Mutating an antibody Fv against a bacterial DUF4258 domain-containing protein

This largely helical site on a bacterial DUF4258 domain-containing protein posed a problem of mixed chemistry. Acidic and basic side chains lay alongside polar amides, leucines and a tryptophan, so a binder had to cover nonpolar surface while offering partners to the polar groups it cut off from water. Every structure and effect on binding described here was predicted by computation, not measured.

Target sequence: MTKDEAKECLREFAQIGCFQQSVHCRERMKERQITTDDVLNVFLWGKVTEIEYKKEFDSWQCKVIGKDIDGEDLVFIAGIYEHCHTVRCITVY

Starting Fv: VH: QVQLVQSGAEVKKPGASVKVSCKAFGYIFTHHLIHWVRQAPGQGLEWVGWITALSGLTNYAQKFQGRVTMTRDTSISTAYMELSRLRSDDTAVYYCARSFRRTAALAIWGQGTMVTVSS VL: DIQMTQSPSSVSASVGDRVTIACRASESVSIAVNWYQQRPGKAPQLLIYAASRLASGVPSRFSGSGSGTDFTLTINSLQPEDFATYYCQQDDEANPTFGGGTKLEIK

Computed backbone of the complex, before any changes:
């Protein structure tokens, strides 16, 4: 999976509102006052800067750098599973 | 069968507001962004903003910030653009357009709405 | 914002000619460039997306290429219906911007 293919996948799931959030990701978001709208904006328009295949989960893990709704930098780690059938927010910085 | 149908032409005086509607047919309205693009007579295309149909999240071009409001009503599959404090240089055809799900390419366009601002 | 610089601004050509239109982004947009055709008095229509992917129903005489900052739309063997204005657009970021357009006129 290329970085561009990963970006397309994240953009689709943001539009249809079907991405998942791990328990860890939700806890990190509460700590930093990050909302679901911030995730949506990053997945729609962010850049995939790193991508790695995770053999144990048969998935692609990617680093997504974008902006929150106020224009401040945000970084997410996202998982893409089953050929873009499932997308999960793993964590946020 | 997939189409966007916009409200009719408007003539406004400087300082007024206009609200253009864009009704969607033939697809799941909440699964796509709606963009608004304008074109002044004899000029090129200018992006105005977008709205997510599902959540109502918006983003506007800087030059329209503070004058434009985009909304939608998911119960009637309709998006709206309101532009306030109109000036003569706001005279343009205003298009709504729908993106693909995997890219932001504008695959489906409304017919356009002419907004004329004259004193 | 990313500026899209389109050239030439106009071109005269004959039916059967090959025409090439260029678009340059002010910073890298990867392959996130789209091309639209607009006939007089009509709404724009998508021709090419993701730099090189042909939209449904678009004739194969249209092709797109490029990545990064430099992009090209090529029309092989011009037909009478191809005389229109062409726009590039980047959609790599949240403020998707258009090029200034290229008017293709009959010679």
């Amino acid at each position: 999976m290329t970085k561009d293919e990963a970006k397309e996948c994240l953009r689709e799931f943001a539009q249809i509102g079907c991405f998942q959030q791990s328990v860890h990701c939700r806890e990190r978001m509460k700590e930093r006052q990050i909302t679901t709208d911030d995730v949506l904006n990053v997945f729609l328009w962010g850049k995939v800067t790193e991508i790695e295949y995770k053999k144990e989960f048969d998935s692609w893990q990617c680093k997504v750098i974008g902006k929150d709704i106020d224009g401040e930098d945000l970084v997410f780690i996202a998982g893409i599973y089953e050929h873009c059938h499932t997308v999960r927010c793993i964590t946020v910085y | 069968q997939v189409q966007l149908v916009q409200s009719g032409a408007e003539v406004k005086k400087p300082g007024a507001s206009v609200k253009v509607s864009c009704k969607a047919f033939g697809y799941i309205f909440t699964h796509h962004l709606i963009h608004w693009v304008r074109q002044a007579p004899g000029q090129g295309l200018e992006w105005v903003g977008w709205i997510t149909a599902l959540s109502g999240l918006t983003n506007y071009a800087q030059k329209f910030q503070g004058r434009v409001t985009m909304t939608r009503d998911t119960s009637i599959s309709t998006a709206y653009m309101e532009l306030s404090r109109l000036r003569s240089d706001d005279t343009a055809v205003y298009y709504c357009a729908r993106s693909f799900r995997r890219t932001a390419a504008l695959a489906i366009w409304g017919q356009g709405t002419m907004v004329t601002v004259s004193s | 914002d990313i500026q899209m610089t389109q050239s030439p601004s106009s071109v005269s050509a004959s039916v059967g000619d090959r025409v090439t239109i260029a678009c340059r982004a002010s910073e890298s947009v990867s392959i996130a460039v789209n091309w639209y055709q607009q006939r007089p008095g009509k709404a724009p229509q998508l021709l090419i997306y993701a730099a090189s992917r042909l939209a449904s129903g678009v004739p194969s005489r249209f092709s797109g290429s490029g990545s990064g900052t430099d992009f090209t739309l090529t029309i092989n063997s011009l037909q009478p219906e191809d005389f229109a204005t062409y726009y590039c657009q980047q959609d790599d970021e949240a403020n998707p911007t258009f090029g200034g357009g290229t008017k293709l006129e009959i010679k």

Numbering runs sequentially along each chain. Binder residues are marked VH or VL, and unmarked residues belong to the target. Each design was built on and compared with the reference, the best design up to that point, initially the starting Fv.

1. With VH L33Y in CDR-H1 and VH F100T, R101H and R102L in CDR-H3, predicted binding was greatly reduced. VH Leu33 had rested against Gln15, Leu44 and Trp45, and both arginines had formed salt bridges with Glu12. The variant could not be placed reliably, so crowding and lost charge pairing remained only possible causes.

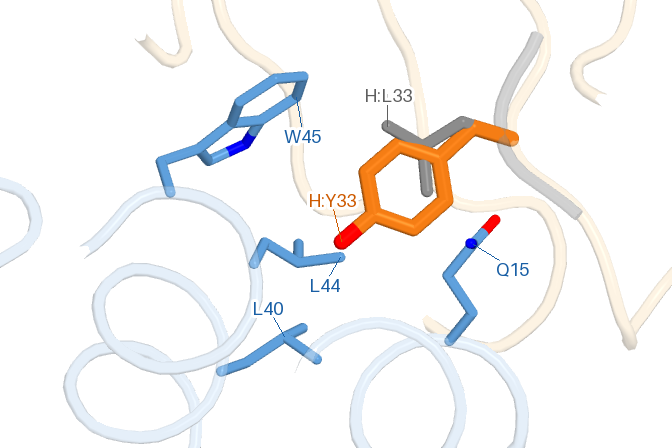
VH L33Y laid onto the reference pose, with the old side chain gray, the new one orange, and target Gln15, Leu44 and Trp45 blue. Throughout, dashed lines are the polar contacts of just the one model drawn; the text goes by what most predictions agree on, which may be fewer bonds.

2. VH T52L, in CDR-H2, improved the modelled interface. Threonine had only grazed Leu40 and Leu44, whereas leucine packed against Gln15 and Leu40, probably because its longer nonpolar side chain reached the helical surface better. This design became the reference.

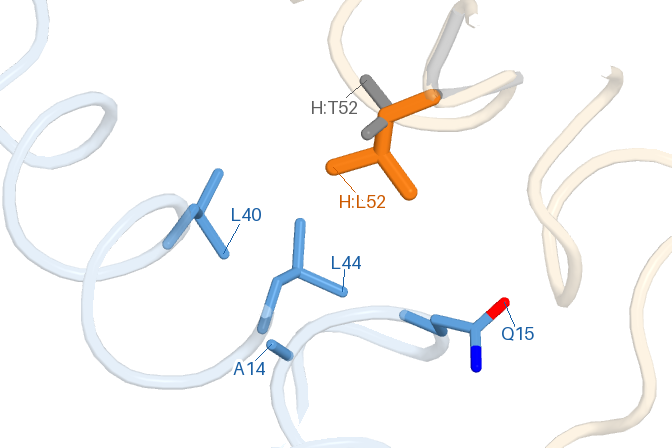
VH T52L with target Gln15, Leu40 and Leu44.

3. Combining VH H32T and T103G with VL R53N and E93M reduced predicted binding. VH Gly103 gained a backbone hydrogen bond to Gln15, but VH Phe100 lost its own, and the salt bridge from VL Arg53 in CDR-L2 to Glu8 vanished. The other two mutated positions stayed marginal, leaving that bridge a plausible cause.

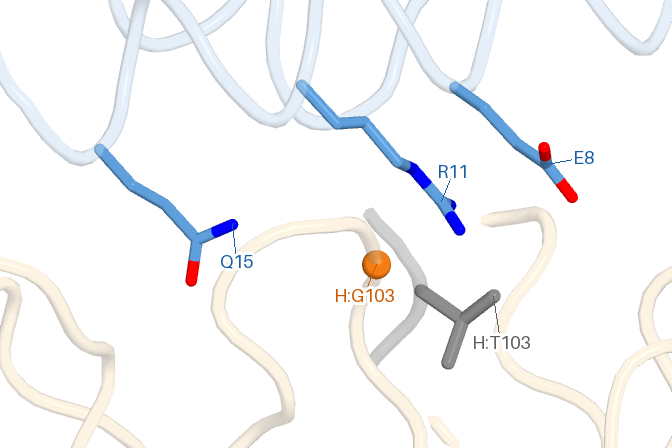
VH T103G with target Glu8, Arg11 and Gln15.

4. The modelled interface deteriorated sharply with VH L57H in CDR-H2. Leucine had lain against Asp37, and no dependable pose emerged with histidine. A rigid polar ring may have fitted poorly where an aliphatic chain had sat.

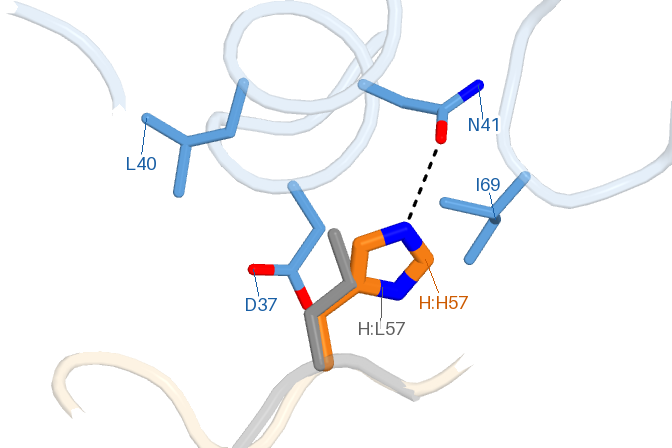
VH L57H with target Asp37, Leu40 and Asn41.

5. VH R102S and T103R, with VL D91N and E93S in CDR-L3, were expected to hurt binding badly. VH Arg102 had paired with Glu12 and VL Asp91 with Arg11. Both charges were removed, and a new positive one was introduced near Arg11. Charge matching may have suffered, but the pose was too uncertain to tell.

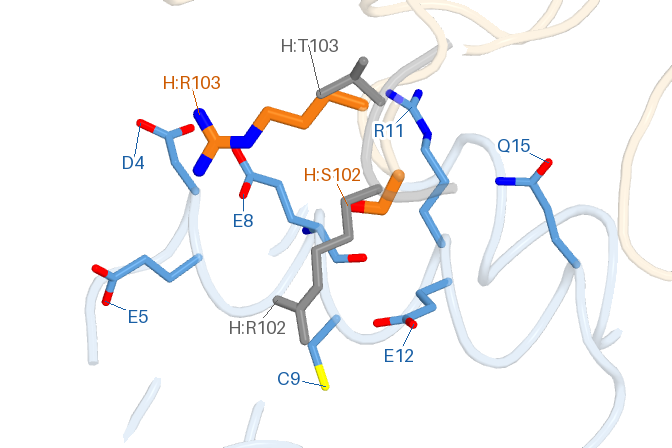
VH R102S and T103R laid onto the reference pose, with target Glu8, Arg11 and Glu12.

6. Predicted binding was improved by VH F100N with VL E93T, and both were carried forward. VH Asn100 kept the backbone hydrogen bond to Gln15, and VL Thr93, like the glutamate, only brushed Trp45. The contacts did not explain the gain.

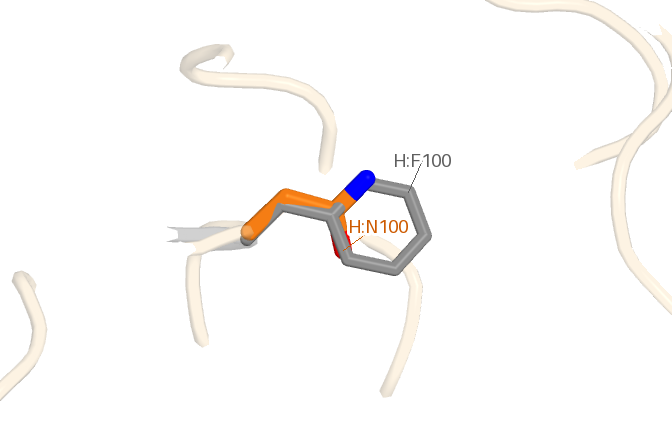
VH F100N, with no target residue near enough to draw.

7. Together, VH L54P and L57I and VL S28T and A32W improved the modelled interface, giving a new reference. In CDR-L1, VL Ala32 had made no lasting contact, but tryptophan spread across Asp4, Lys7 and Glu8 and hydrogen-bonded to Asp4. VH Pro54 gave up the leucine's contact with Ile16, VH Ile57 stayed on Asp37, VL Thr28 remained peripheral, and VH Leu52 reached Leu44. The broad indole, suited to covering the carbon stems of charged side chains, was the likeliest contributor, though it was not tested alone.

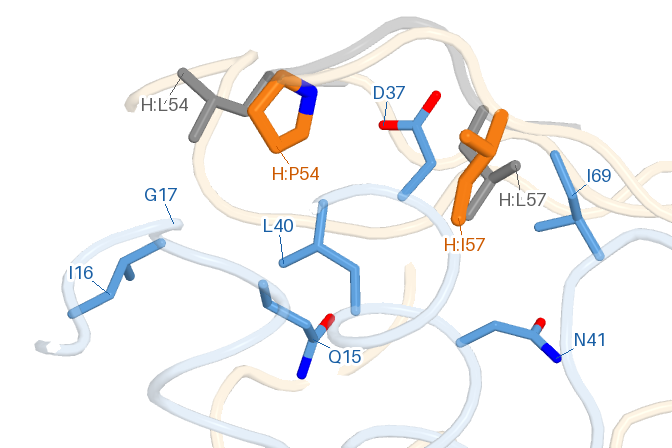
VH L57I and L54P with target Gln15, Ile16 and Asp37.

8. VH P54H with VL W32Y, D92W and T93Y strongly reduced predicted binding. VL Tyr32 touched Arg11 instead of covering Asp4, Lys7 and Glu8, and replacing VL Asp92 removed salt bridges to Lys7 and Lys47. Aromatic packing on those lysines apparently did not compensate, and VH His54 found no stable partner.

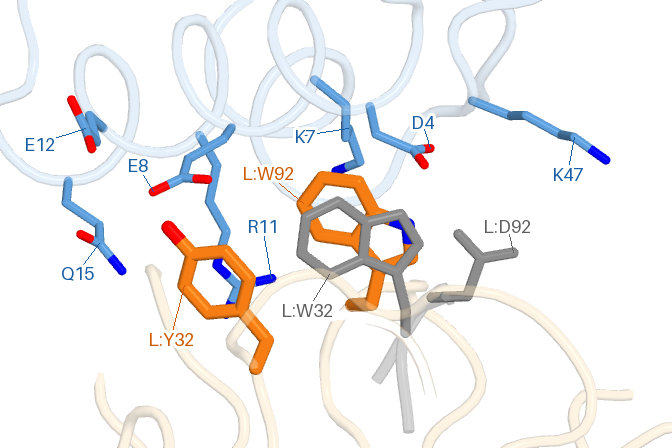
VL D92W and W32Y with target Asp4, Lys7, Arg11 and Lys47.

9. Under VH L33H and VL I31H, the modelled interface deteriorated markedly. The histidines added hydrogen bonds to Gln15 and Asp4, respectively. However, VH position 33 lost Trp45, VH Leu52 lost Leu44, and VL Trp32 lost its bond to Asp4. New polar contacts seemed a poor exchange for nonpolar packing.

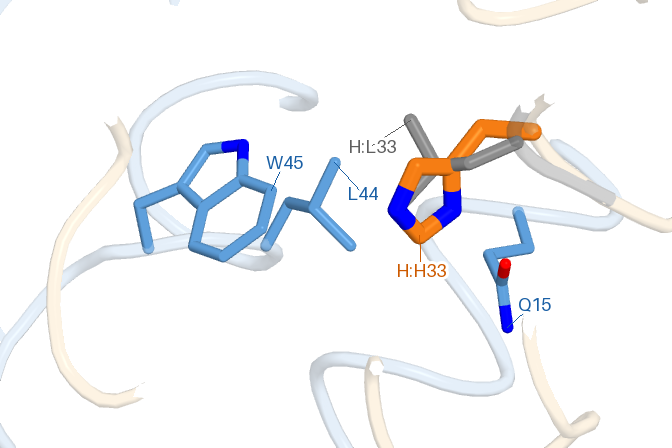
VH L33H with target Gln15, Leu44 and Trp45.

10. VH L52N plus VL A94V was expected to hurt binding severely. VH Leu52 had covered Gln15, Leu40 and Leu44, while VL Ala94 had sat against Trp45. No trustworthy pose resulted. A penalty for a short polar residue at VH position 52 would agree with design 2, although the valine could also have contributed.

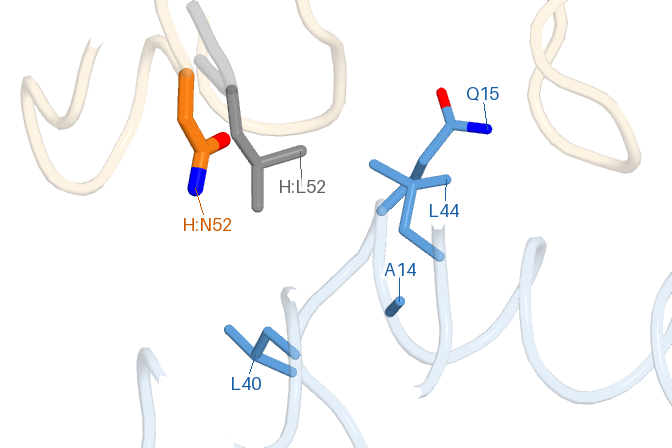
VH L52N with target Gln15, Leu40 and Leu44.

11. Predicted binding was much reduced by VH H32Y and L33Y in CDR-H1. VH position 32 stayed marginal. VH Tyr33 kept Leu44 and bonded to Asn41, but lost Trp45 and the backbone bond to Gln15, while VH Leu52 lost all its packing. The larger ring probably disturbed the neighbouring fit.

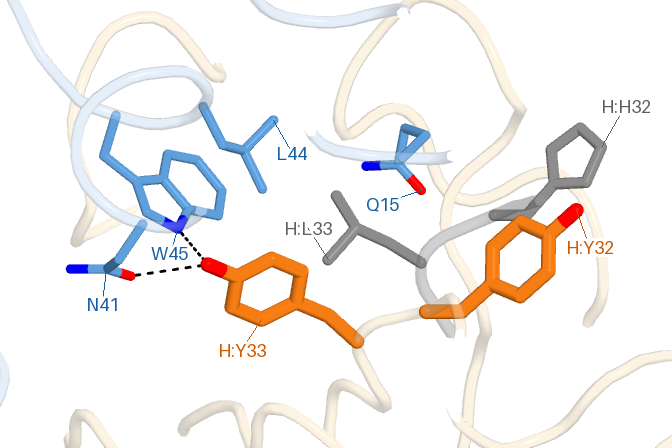
VH L33Y and H32Y with target Gln15, Asn41, Leu44 and Trp45.

12. VH I57E alone made the modelled interface deteriorate steeply. Where isoleucine had packed against Asp37, glutamate set one negative charge beside another, making repulsion the likely explanation.

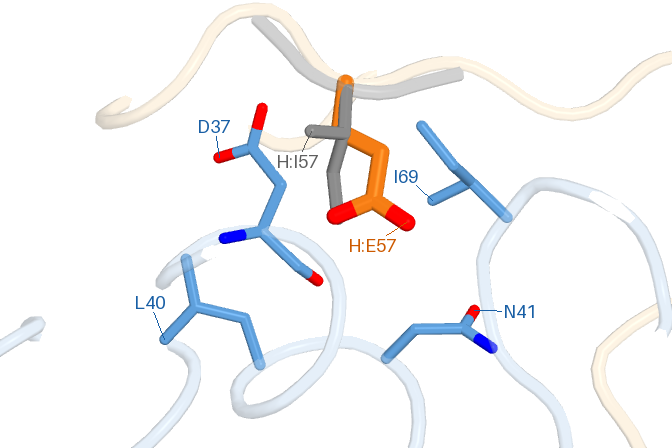
VH I57E with target Asp37, Leu40 and Asn41.

13. VH S55K and R102Q with VL R53N and D91E reduced predicted binding. In CDR-H2, VH Lys55 gained a salt bridge to Asp37 and contact with Leu40, and VL Glu91 preserved the pairing with Arg11. Losing the arginines, however, removed bridges to Glu8 and Glu12, which may have outweighed the gain.

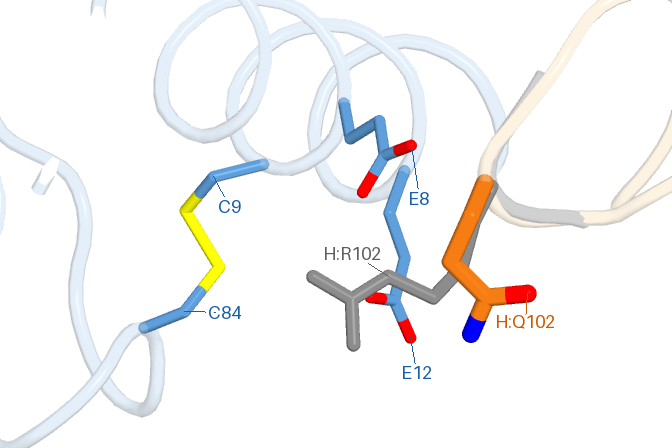
VH R102Q with target Glu8 and Glu12.

14. The pair VH H35V and A104D was expected to hurt binding. In CDR-H3, VH Asp104 kept the alanine's contact with Trp45 and added a salt bridge to Arg11 and a hydrogen bond to Gln15. Yet VH Val35 lost the histidine's faint contact with Trp45, and VH Leu33 and VH Leu52 both left Leu44. Disturbed packing or the cost of burying a charge could have been responsible.

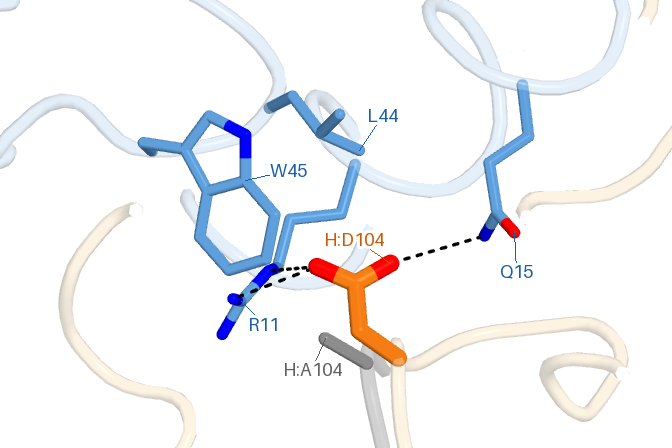
VH A104D with target Arg11, Gln15, Leu44 and Trp45.

15. VH H31S, in CDR-H1, left predicted binding essentially unchanged. Serine touched Ile16 as histidine had, suggesting that this contact did not need a ring. The reference was retained.

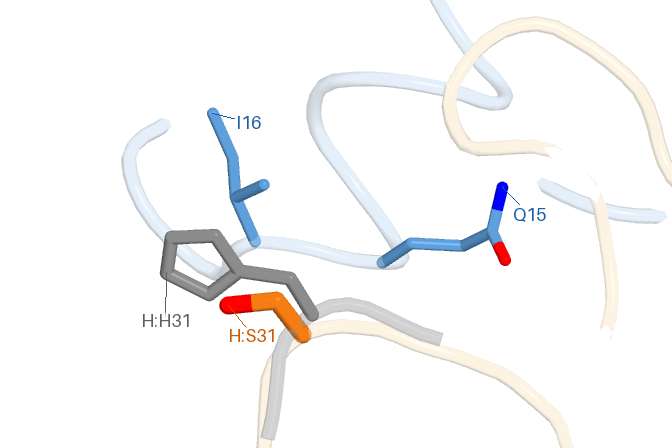
VH H31S with target Gln15 and Ile16.

16. With VH I57R and VL A94M, the modelled interface deteriorated. The arginine lay against Asp37 and Asn41, bonded to the Asp37 backbone and paired with Asp38, while methionine stayed on Trp45. VH Leu52 lost Leu44, so the extra bulk at either position may have unsettled the nonpolar packing.

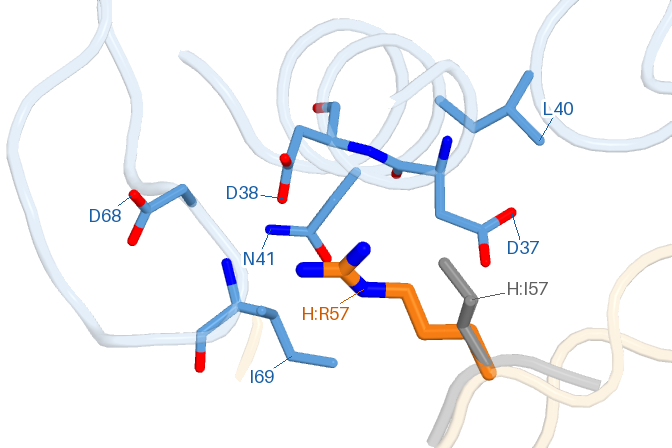
VH I57R with target Asp37, Asp38 and Asn41.

17. Predicted binding was about unchanged by VH R102S with VL A94P, and neither was kept. Serine replaced the arginine's salt bridges to Glu8 and Glu12 with a hydrogen bond and packing at Glu8. Proline maintained contact with Trp45, and VL Trp32 lost its bond to Asp4. VH Arg102 thus appeared replaceable, at least in this combination.

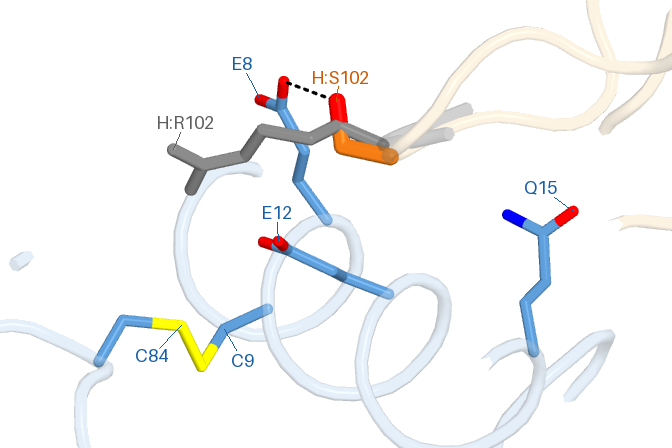
VH R102S with target Glu8 and Glu12.

Design 7 was the best overall, with a confidently modelled interface and predicted binding greatly improved over the start. It carried VH T52L, L54P, L57I and F100N, and VL S28T, A32W and E93T.

Final Fv: VH: QVQLVQSGAEVKKPGASVKVSCKAFGYIFTHHLIHWVRQAPGQGLEWVGWILAPSGITNYAQKFQGRVTMTRDTSISTAYMELSRLRSDDTAVYYCARSNRRTAALAIWGQGTMVTVSS VL: DIQMTQSPSSVSASVGDRVTIACRASETVSIWVNWYQQRPGKAPQLLIYAASRLASGVPSRFSGSGSGTDFTLTINSLQPEDFATYYCQQDDTANPTFGGGTKLEIK

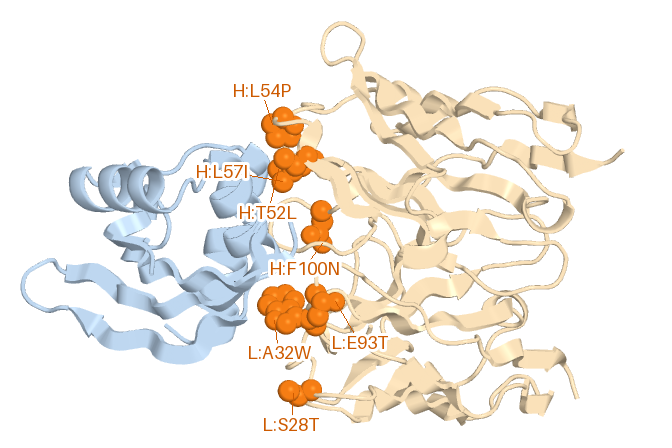
The final complex, with the target pale blue, the binder pale orange and side chains that differ from the start as orange spheres.

For this target, the predictions favored aliphatic side chains on the nonpolar patch: VH Leu33 on Leu44 and Trp45, VH Leu52 on Leu40 and Leu44, and isoleucine or leucine at VH position 57 beside Asp37. VH Trp50, VH Ala104, VL Ala94 and VL Pro96 completed the cover of Trp45, while CDR-H3 held Gln15 largely through backbone hydrogen bonds.

On the charged surface, they favored a broad aromatic, VL Trp32, over Asp4, Lys7 and Glu8, surrounded by complementary charges. VH Arg101 faced Glu12, VL Arg53 faced Glu8, VL Asp91 faced Arg11, and VL Asp92 faced Lys7 and Lys47, although none of these was varied alone. Serine was tolerated at VH position 31 and, in one combination, at VH position 102.

The predictions argued against histidine or glutamate at VH position 57 and, from combined mutations only, against tyrosine or histidine at VH position 33 and asparagine at VH position 52. Designs that gained hydrogen bonds or salt bridges while loosening the packing on Leu44 consistently fared worse in the models.